# Side-chain substitutions in a minibinder for bacterial cytidine deaminase

Target, bacterial cytidine deaminase: MKKTNPAKRTSRSNKPEKRTERRKTMTDRDLAALACHAMTKAYAPYSRFQVGAALLCADGTVYTGCNIENAAYGPTVCAERVAFFSAVRDGEREFVKIAVVGGLEGKIVSFTHPCGVCRQVMREFCRDDFEILAFDGKTVRSSTLIEMLPDSFSPSDLSPSQSTKEDDPCA

Starting minibinder: NENELEIRILSLTEDELIVDMRLNGEDFYVEADRYDDDGAWFAYLPEDGLRVWLPLERGEIQYVYIIIEEGILPFSKEEIRPLN

Predicted complex (target, then binder):
Amino acid sequence: MKKTNPAKRTSRSNKPEKRTERRKTMTDRDLAALACHAMTKAYAPYSRFQVGAALLCADGTVYTGCNIENAAYGPTVCAERVAFFSAVRDGEREFVKIAVVGGLEGKIVSFTHPCGVCRQVMREFCRDDFEILAFDGKTVRSSTLIEMLPDSFSPSDLSPSQSTKEDDPCA
Amino acid sequence: NENELEIRILSLTEDELIVDMRLNGEDFYVEADRYDDDGAWFAYLPEDGLRVWLPLERGEIQYVYIIIEEGILPFSKEEIRPLN
């Protein structure tokens, strides 16, 4: 029998509602794969350490970024900021998770975590439960923003009226 | 790379990407959906436990990422062989 792939198109698990759910569900490994591809586009001639990021928005849109180094070092832009600024420029304001991957000459052998500057950028736009995914070539590890940046300066510090819960400051 | 990937593109249009794929000697018929306007295509093969990402640039596959239970298998353009 010639393999026209009827099982792939018409498999017993390929019902319309399952296909719809499949298209809506971005897995952590999917997001890591998109970050891996973004990493291949990095401009990192000085460190040779390439980083990729894939940012998942609440509406299901994904924005990617890669690090873009500068000879003066200070103007270097991390992969996460490229992804966030692209998303924010397009009007996105609600974010679910980001995958960050990295490696020397693009070879992923360990977890790569956001630097402190990028964690502060996440604090500007993201809730405490925003997930930060790292991928070491085999395993995806998840942390929340509050776990990775506790007690941070945030937009609420510039809006004193938002702290007027007089009876329960912990609510 | 300890894995072998062979691909033959059967159809590529604005709305359709269909490939024959051989991963480590096992054959798959992959019908991918366009994920975005930036050349990303995606296929979910639930009976085989595979999720497949195929980034294209200018109509050419640049990478293939095959997601399995154990992780992500990346294949660069140079690591992908033609399927004959």

All structures and binding effects here are computed predictions and may differ from what experiments would show.

## The binder's amino terminus

The first design carries E2D, which is predicted to leave binding about the same. Neither glutamate nor the shorter aspartate holds a steady contact with the target from this loop. The starting sequence remains the incumbent, the best design so far.

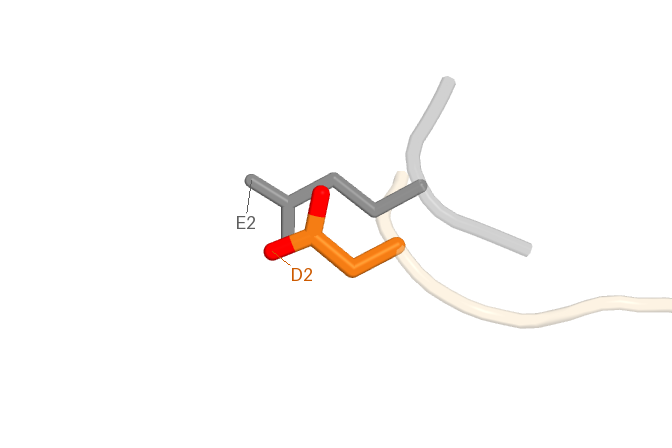
E2D, with the old side chain in gray and the new in orange; target residues, elsewhere blue, are too distant to appear. Throughout, dashed lines are the polar contacts of just the one model drawn; the text counts only contacts that most of the models share.

## The strands facing the target helix

In a word, the prediction for Y29R + Y65R is worse, and by a wide margin. Binder Y29 has no stable contact, but Y65, on strand 6, lies against target A33, C36 and H37 and hydrogen-bonds to the H37 backbone. The variant cannot be placed reliably. Losing the Y65 ring is a plausible cause, although the substitutions are not separated.

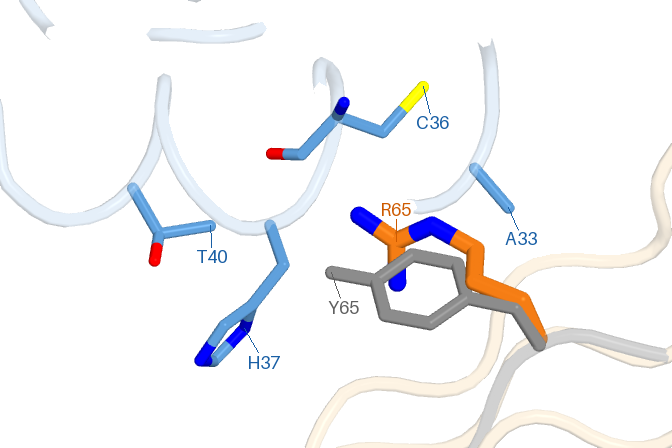
Y65R, overlaid on the incumbent's pose, with target A33, C36, H37 and T40.

After I67S, the binder is expected to bind far more loosely. Its I67, also on strand 6, rests against target R29 and D30; with serine, no dependable pose emerges. Even charged residues offer carbon surface for packing, which a small polar side chain probably cannot cover.

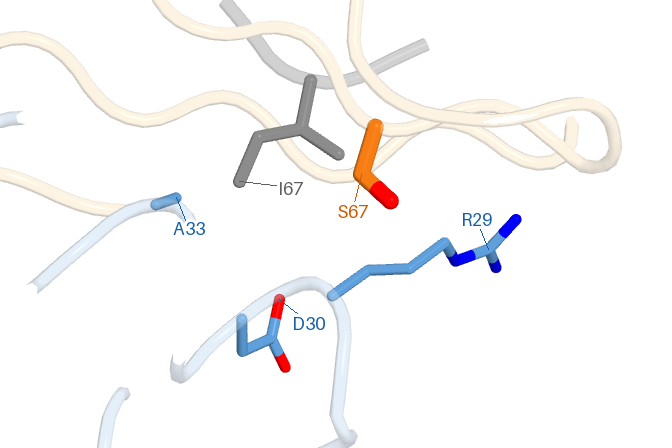
I67S beside target R29, D30 and A33.

Next comes Y29L + R51D, which greatly diminishes predicted binding. Binder R51, on strand 5, contacts target T27 and forms a salt bridge with D30. Aspartate would set like charges together, which may explain why the variant has no convincing placement, though Y29L could contribute.

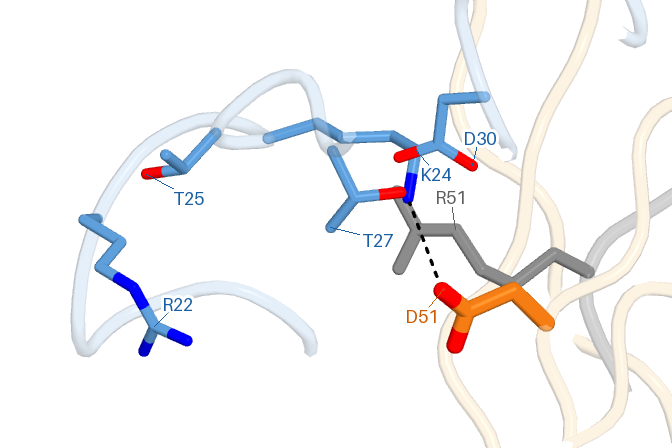
R51D with target R22, K24, T25, T27 and D30.

R51Y makes the modelled binding far worse. The pose again becomes uncertain, now from a single substitution. Tyrosine offers bulk but no positive charge, suggesting that the pairing with target D30 matters.

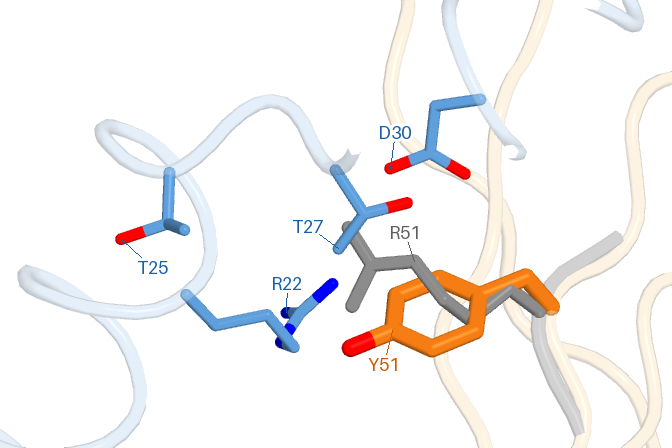
R51Y, overlaid on the incumbent's pose, with target R22, T25, T27 and D30.

The computed verdict on Y65T + I67M is much worse. Threonine removes the ring lying along target A33, C36 and H37, while flexible methionine replaces the branched side chain against R29 and D30. No trustworthy complex results, and either change could be responsible.

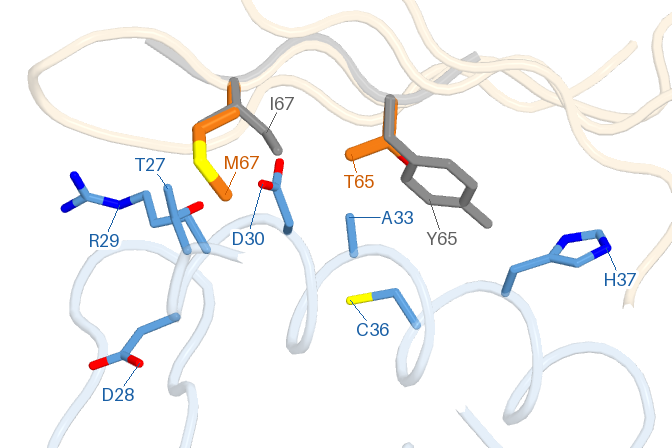
Y65T + I67M, overlaid on the incumbent's pose, near target R29, D30, A33, C36 and H37.

After Y63H, the binder is predicted to bind more tightly. Histidine touches target T40 from strand 6, as tyrosine does, but the binder shifts and its I68 backbone gains a hydrogen bond to target R29. The smaller ring may permit this adjustment. This design becomes the incumbent.

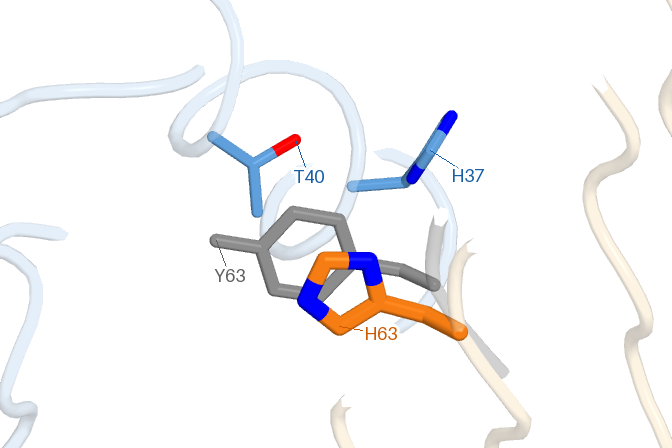
Y63H beside target H37 and T40.

## Strand 3 and the loop after strand 6

Consider E31D, which leaves predicted binding essentially unaffected. On strand 3, binder E31 has no persistent partner, whereas aspartate meets target N14 in a shifted pose. That loop contact apparently adds little, and the substitution is not kept.

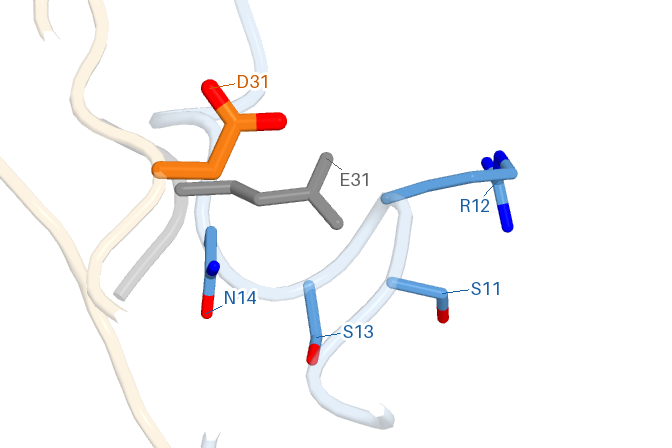
E31D with target S11, R12, S13 and N14.

E69P makes no appreciable difference to modelled binding. This binder loop residue hydrogen-bonds to target R29 through its backbone, and proline preserves the bond, which probably explains the tolerance. The incumbent stands.

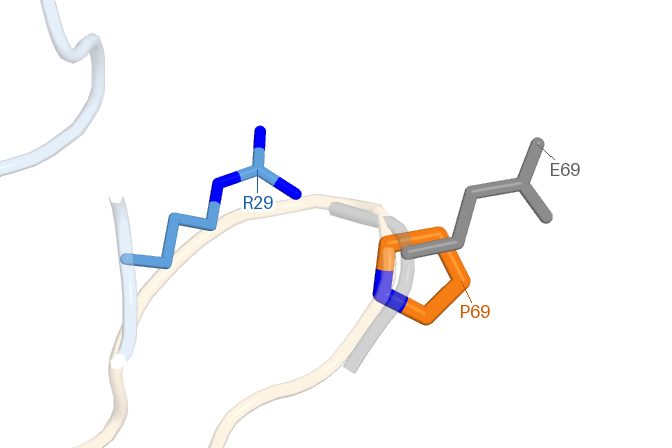
E69P beside target R29.

The prediction for Y29N is best summed up as neutral, so the incumbent is retained. Neither side chain engages the target steadily. This suggests, without proving it, that the earlier paired losses arise mainly at binder positions 65 and 51.

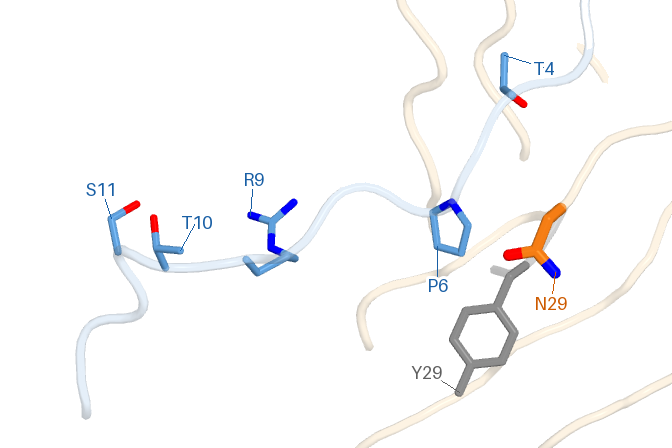
Y29N with target T4, P6, R9, T10 and S11.

## Strands 7 and 5

With P74M, tighter binding is expected. Proline on strand 7 makes no lasting contact, whereas methionine reaches target C36 and F135 as the pose adjusts. A longer nonpolar side chain plausibly suits this hydrophobic patch, and removing proline may also favor the strand. P74M joins Y63H in the incumbent.

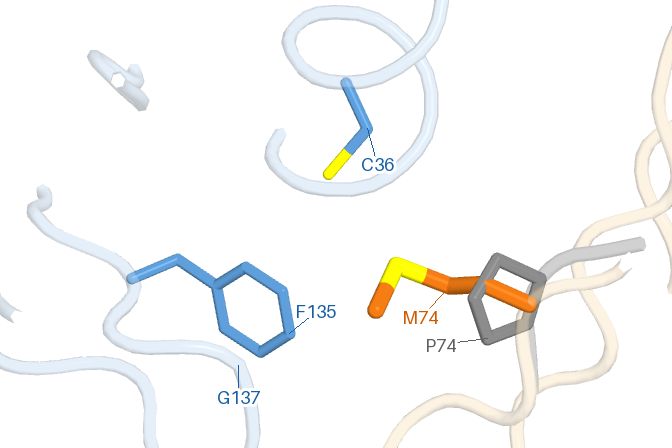
P74M with target C36, F135 and G137.

The next design, R51T + G71Y, sharply diminishes computed binding. In the incumbent, R51 forms a salt bridge with target D30 and a hydrogen bond to the T25 backbone; threonine only grazes D30. Tyrosine on strand 7 settles against target K138, which glycine scarcely reaches, but the binder moves and its I68 loses the bond to target R29. Loss of the arginine fits the earlier results, although G71Y may share responsibility.

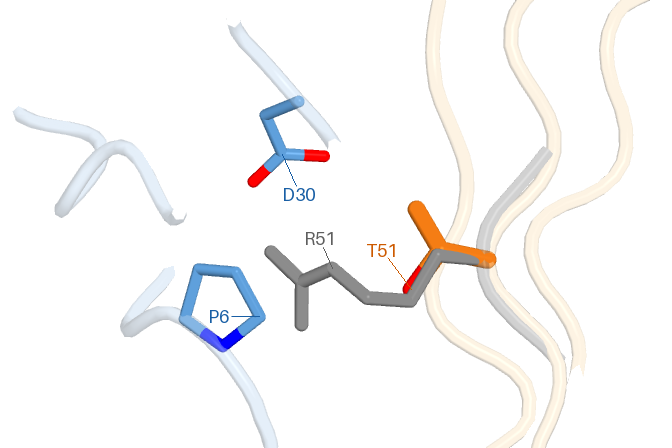
R51T, with the earlier binder overlaid on the new pose, near target P6 and D30.

## The surface around target L34

Y35F + P55F improves predicted binding. Binder loop residue 35 keeps its contact with target M26, gives up a hydrogen bond to the G60 backbone, and gains L34 and V62. On strand 5, F55 retains proline's contact with target H37 and adds L34. In the shifted pose, binder W53 also picks up target A33. Broader nonpolar packing is a reasonable explanation, but neither substitution can be credited alone. Both enter the incumbent.

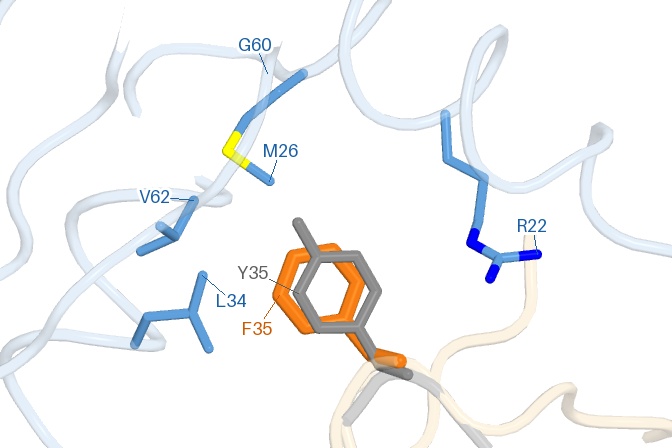
Y35F with target R22, M26, L34, G60 and V62.

## The surface around target R29

In a word, E69R is predicted to be neutral. The backbone hydrogen bond to target R29 survives the charge reversal, again suggesting that this side chain matters little. The incumbent keeps E69.

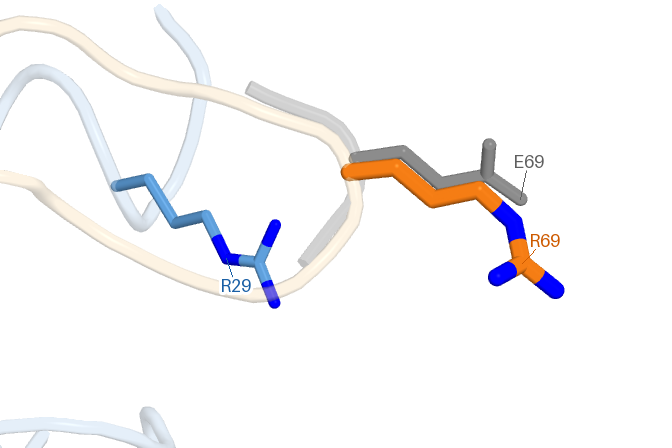
E69R beside target R29.

After I67R + G71R, the binder is expected to bind much more weakly. The incumbent's I67 lies against target R29 and D30, while its G71 just brushes target R29 and K138. The variant has no reliable pose. Lost packing, crowding and repulsion from these basic target residues could all contribute.

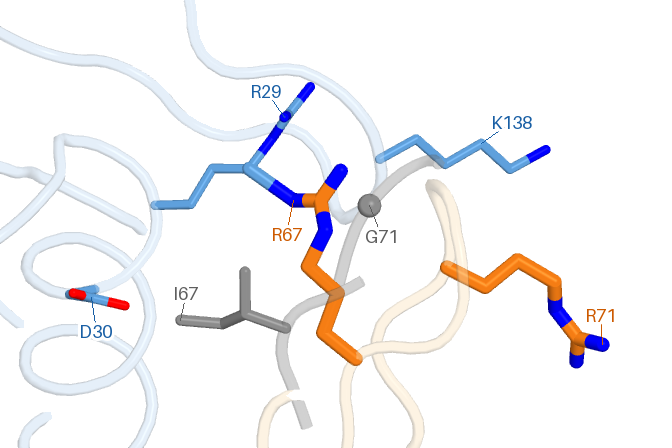
I67R + G71R with target R29, D30 and K138.

## The flanks of the interface

Now consider M74L, which leaves computed binding about the same. In the current incumbent, methionine contacts target F135; leucine meets C36 instead, and binder H63 gains contact with target H37. The exchange appears even, and M74 stays.

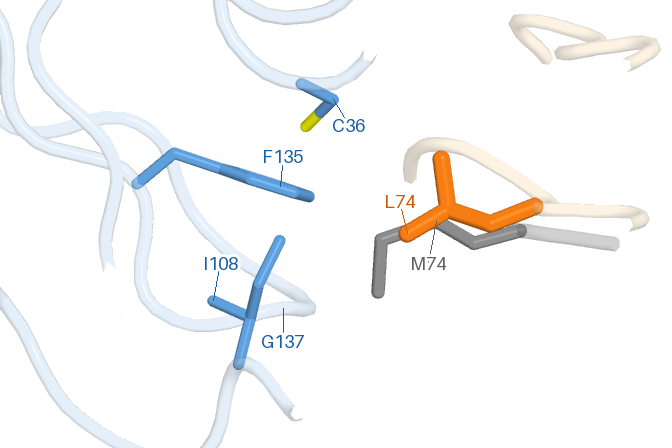
M74L with target C36, I108, F135 and G137.

E31D + F35W makes little difference to predicted binding. Binder E31 now has a salt bridge with target K15, which aspartate loses. Tryptophan keeps target M26, trades L34 and V62 for R23, and makes backbone hydrogen bonds to R19 and R23. Gains and losses may cancel, and neither substitution is kept.

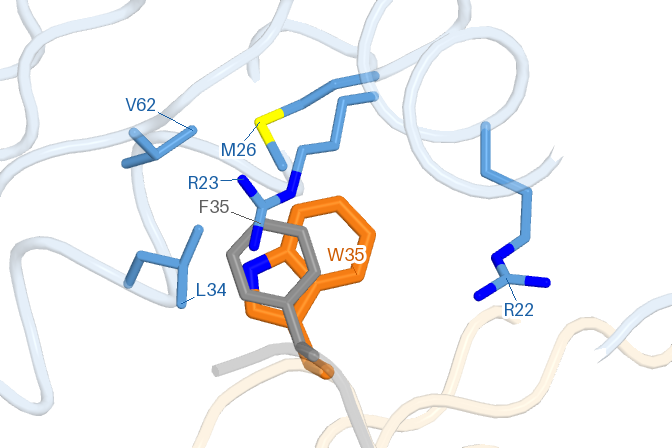
F35W with target R22, R23, M26, L34 and V62.

## The whole interface

The best design overall carries Y35F + P55F + Y63H + P74M. It is predicted to bind far better than the starting design, with a confidently modelled interface.

Final sequence: NENELEIRILSLTEDELIVDMRLNGEDFYVEADRFDDDGAWFAYLPEDGLRVWLFLERGEIQHVYIIIEEGILMFSKEEIRPLN

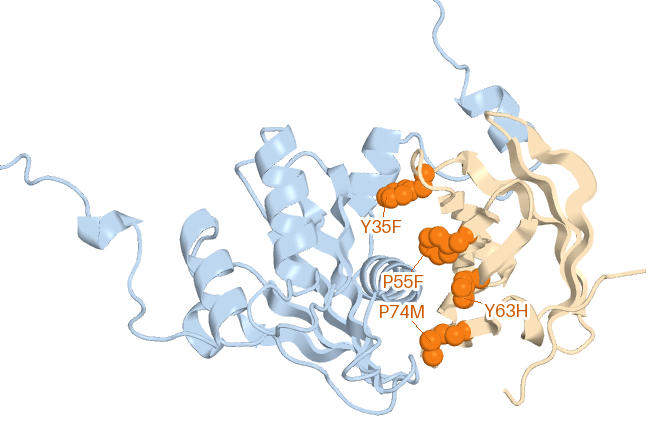
The final complex, with the target in pale blue, the binder in pale orange and the substituted side chains as orange spheres.

The predictions favor a binder whose strands 5 and 6 cover the target helix from R29 to T40. Binder R51 supplies a positive charge for target D30, I67 a branched nonpolar surface against R29 and D30, and Y65 an aromatic ring along A33, C36 and H37. Binder W53 hydrogen-bonds to target D30, and binder D33 pairs with target R22, although neither is tested by substitution.

Around this core, the predictions favor histidine at binder position 63, phenylalanines together at 35 and 55 near target L34, and methionine or leucine at 74 near target C36 and F135. Binder positions 2, 29, 31 and 69 tolerate the single substitutions tried, without gain. The changes to avoid are those that remove the binder's charge at 51, its ring at 65 or its isoleucine at 67: every design that does so, alone or in a pair, is predicted to bind far worse.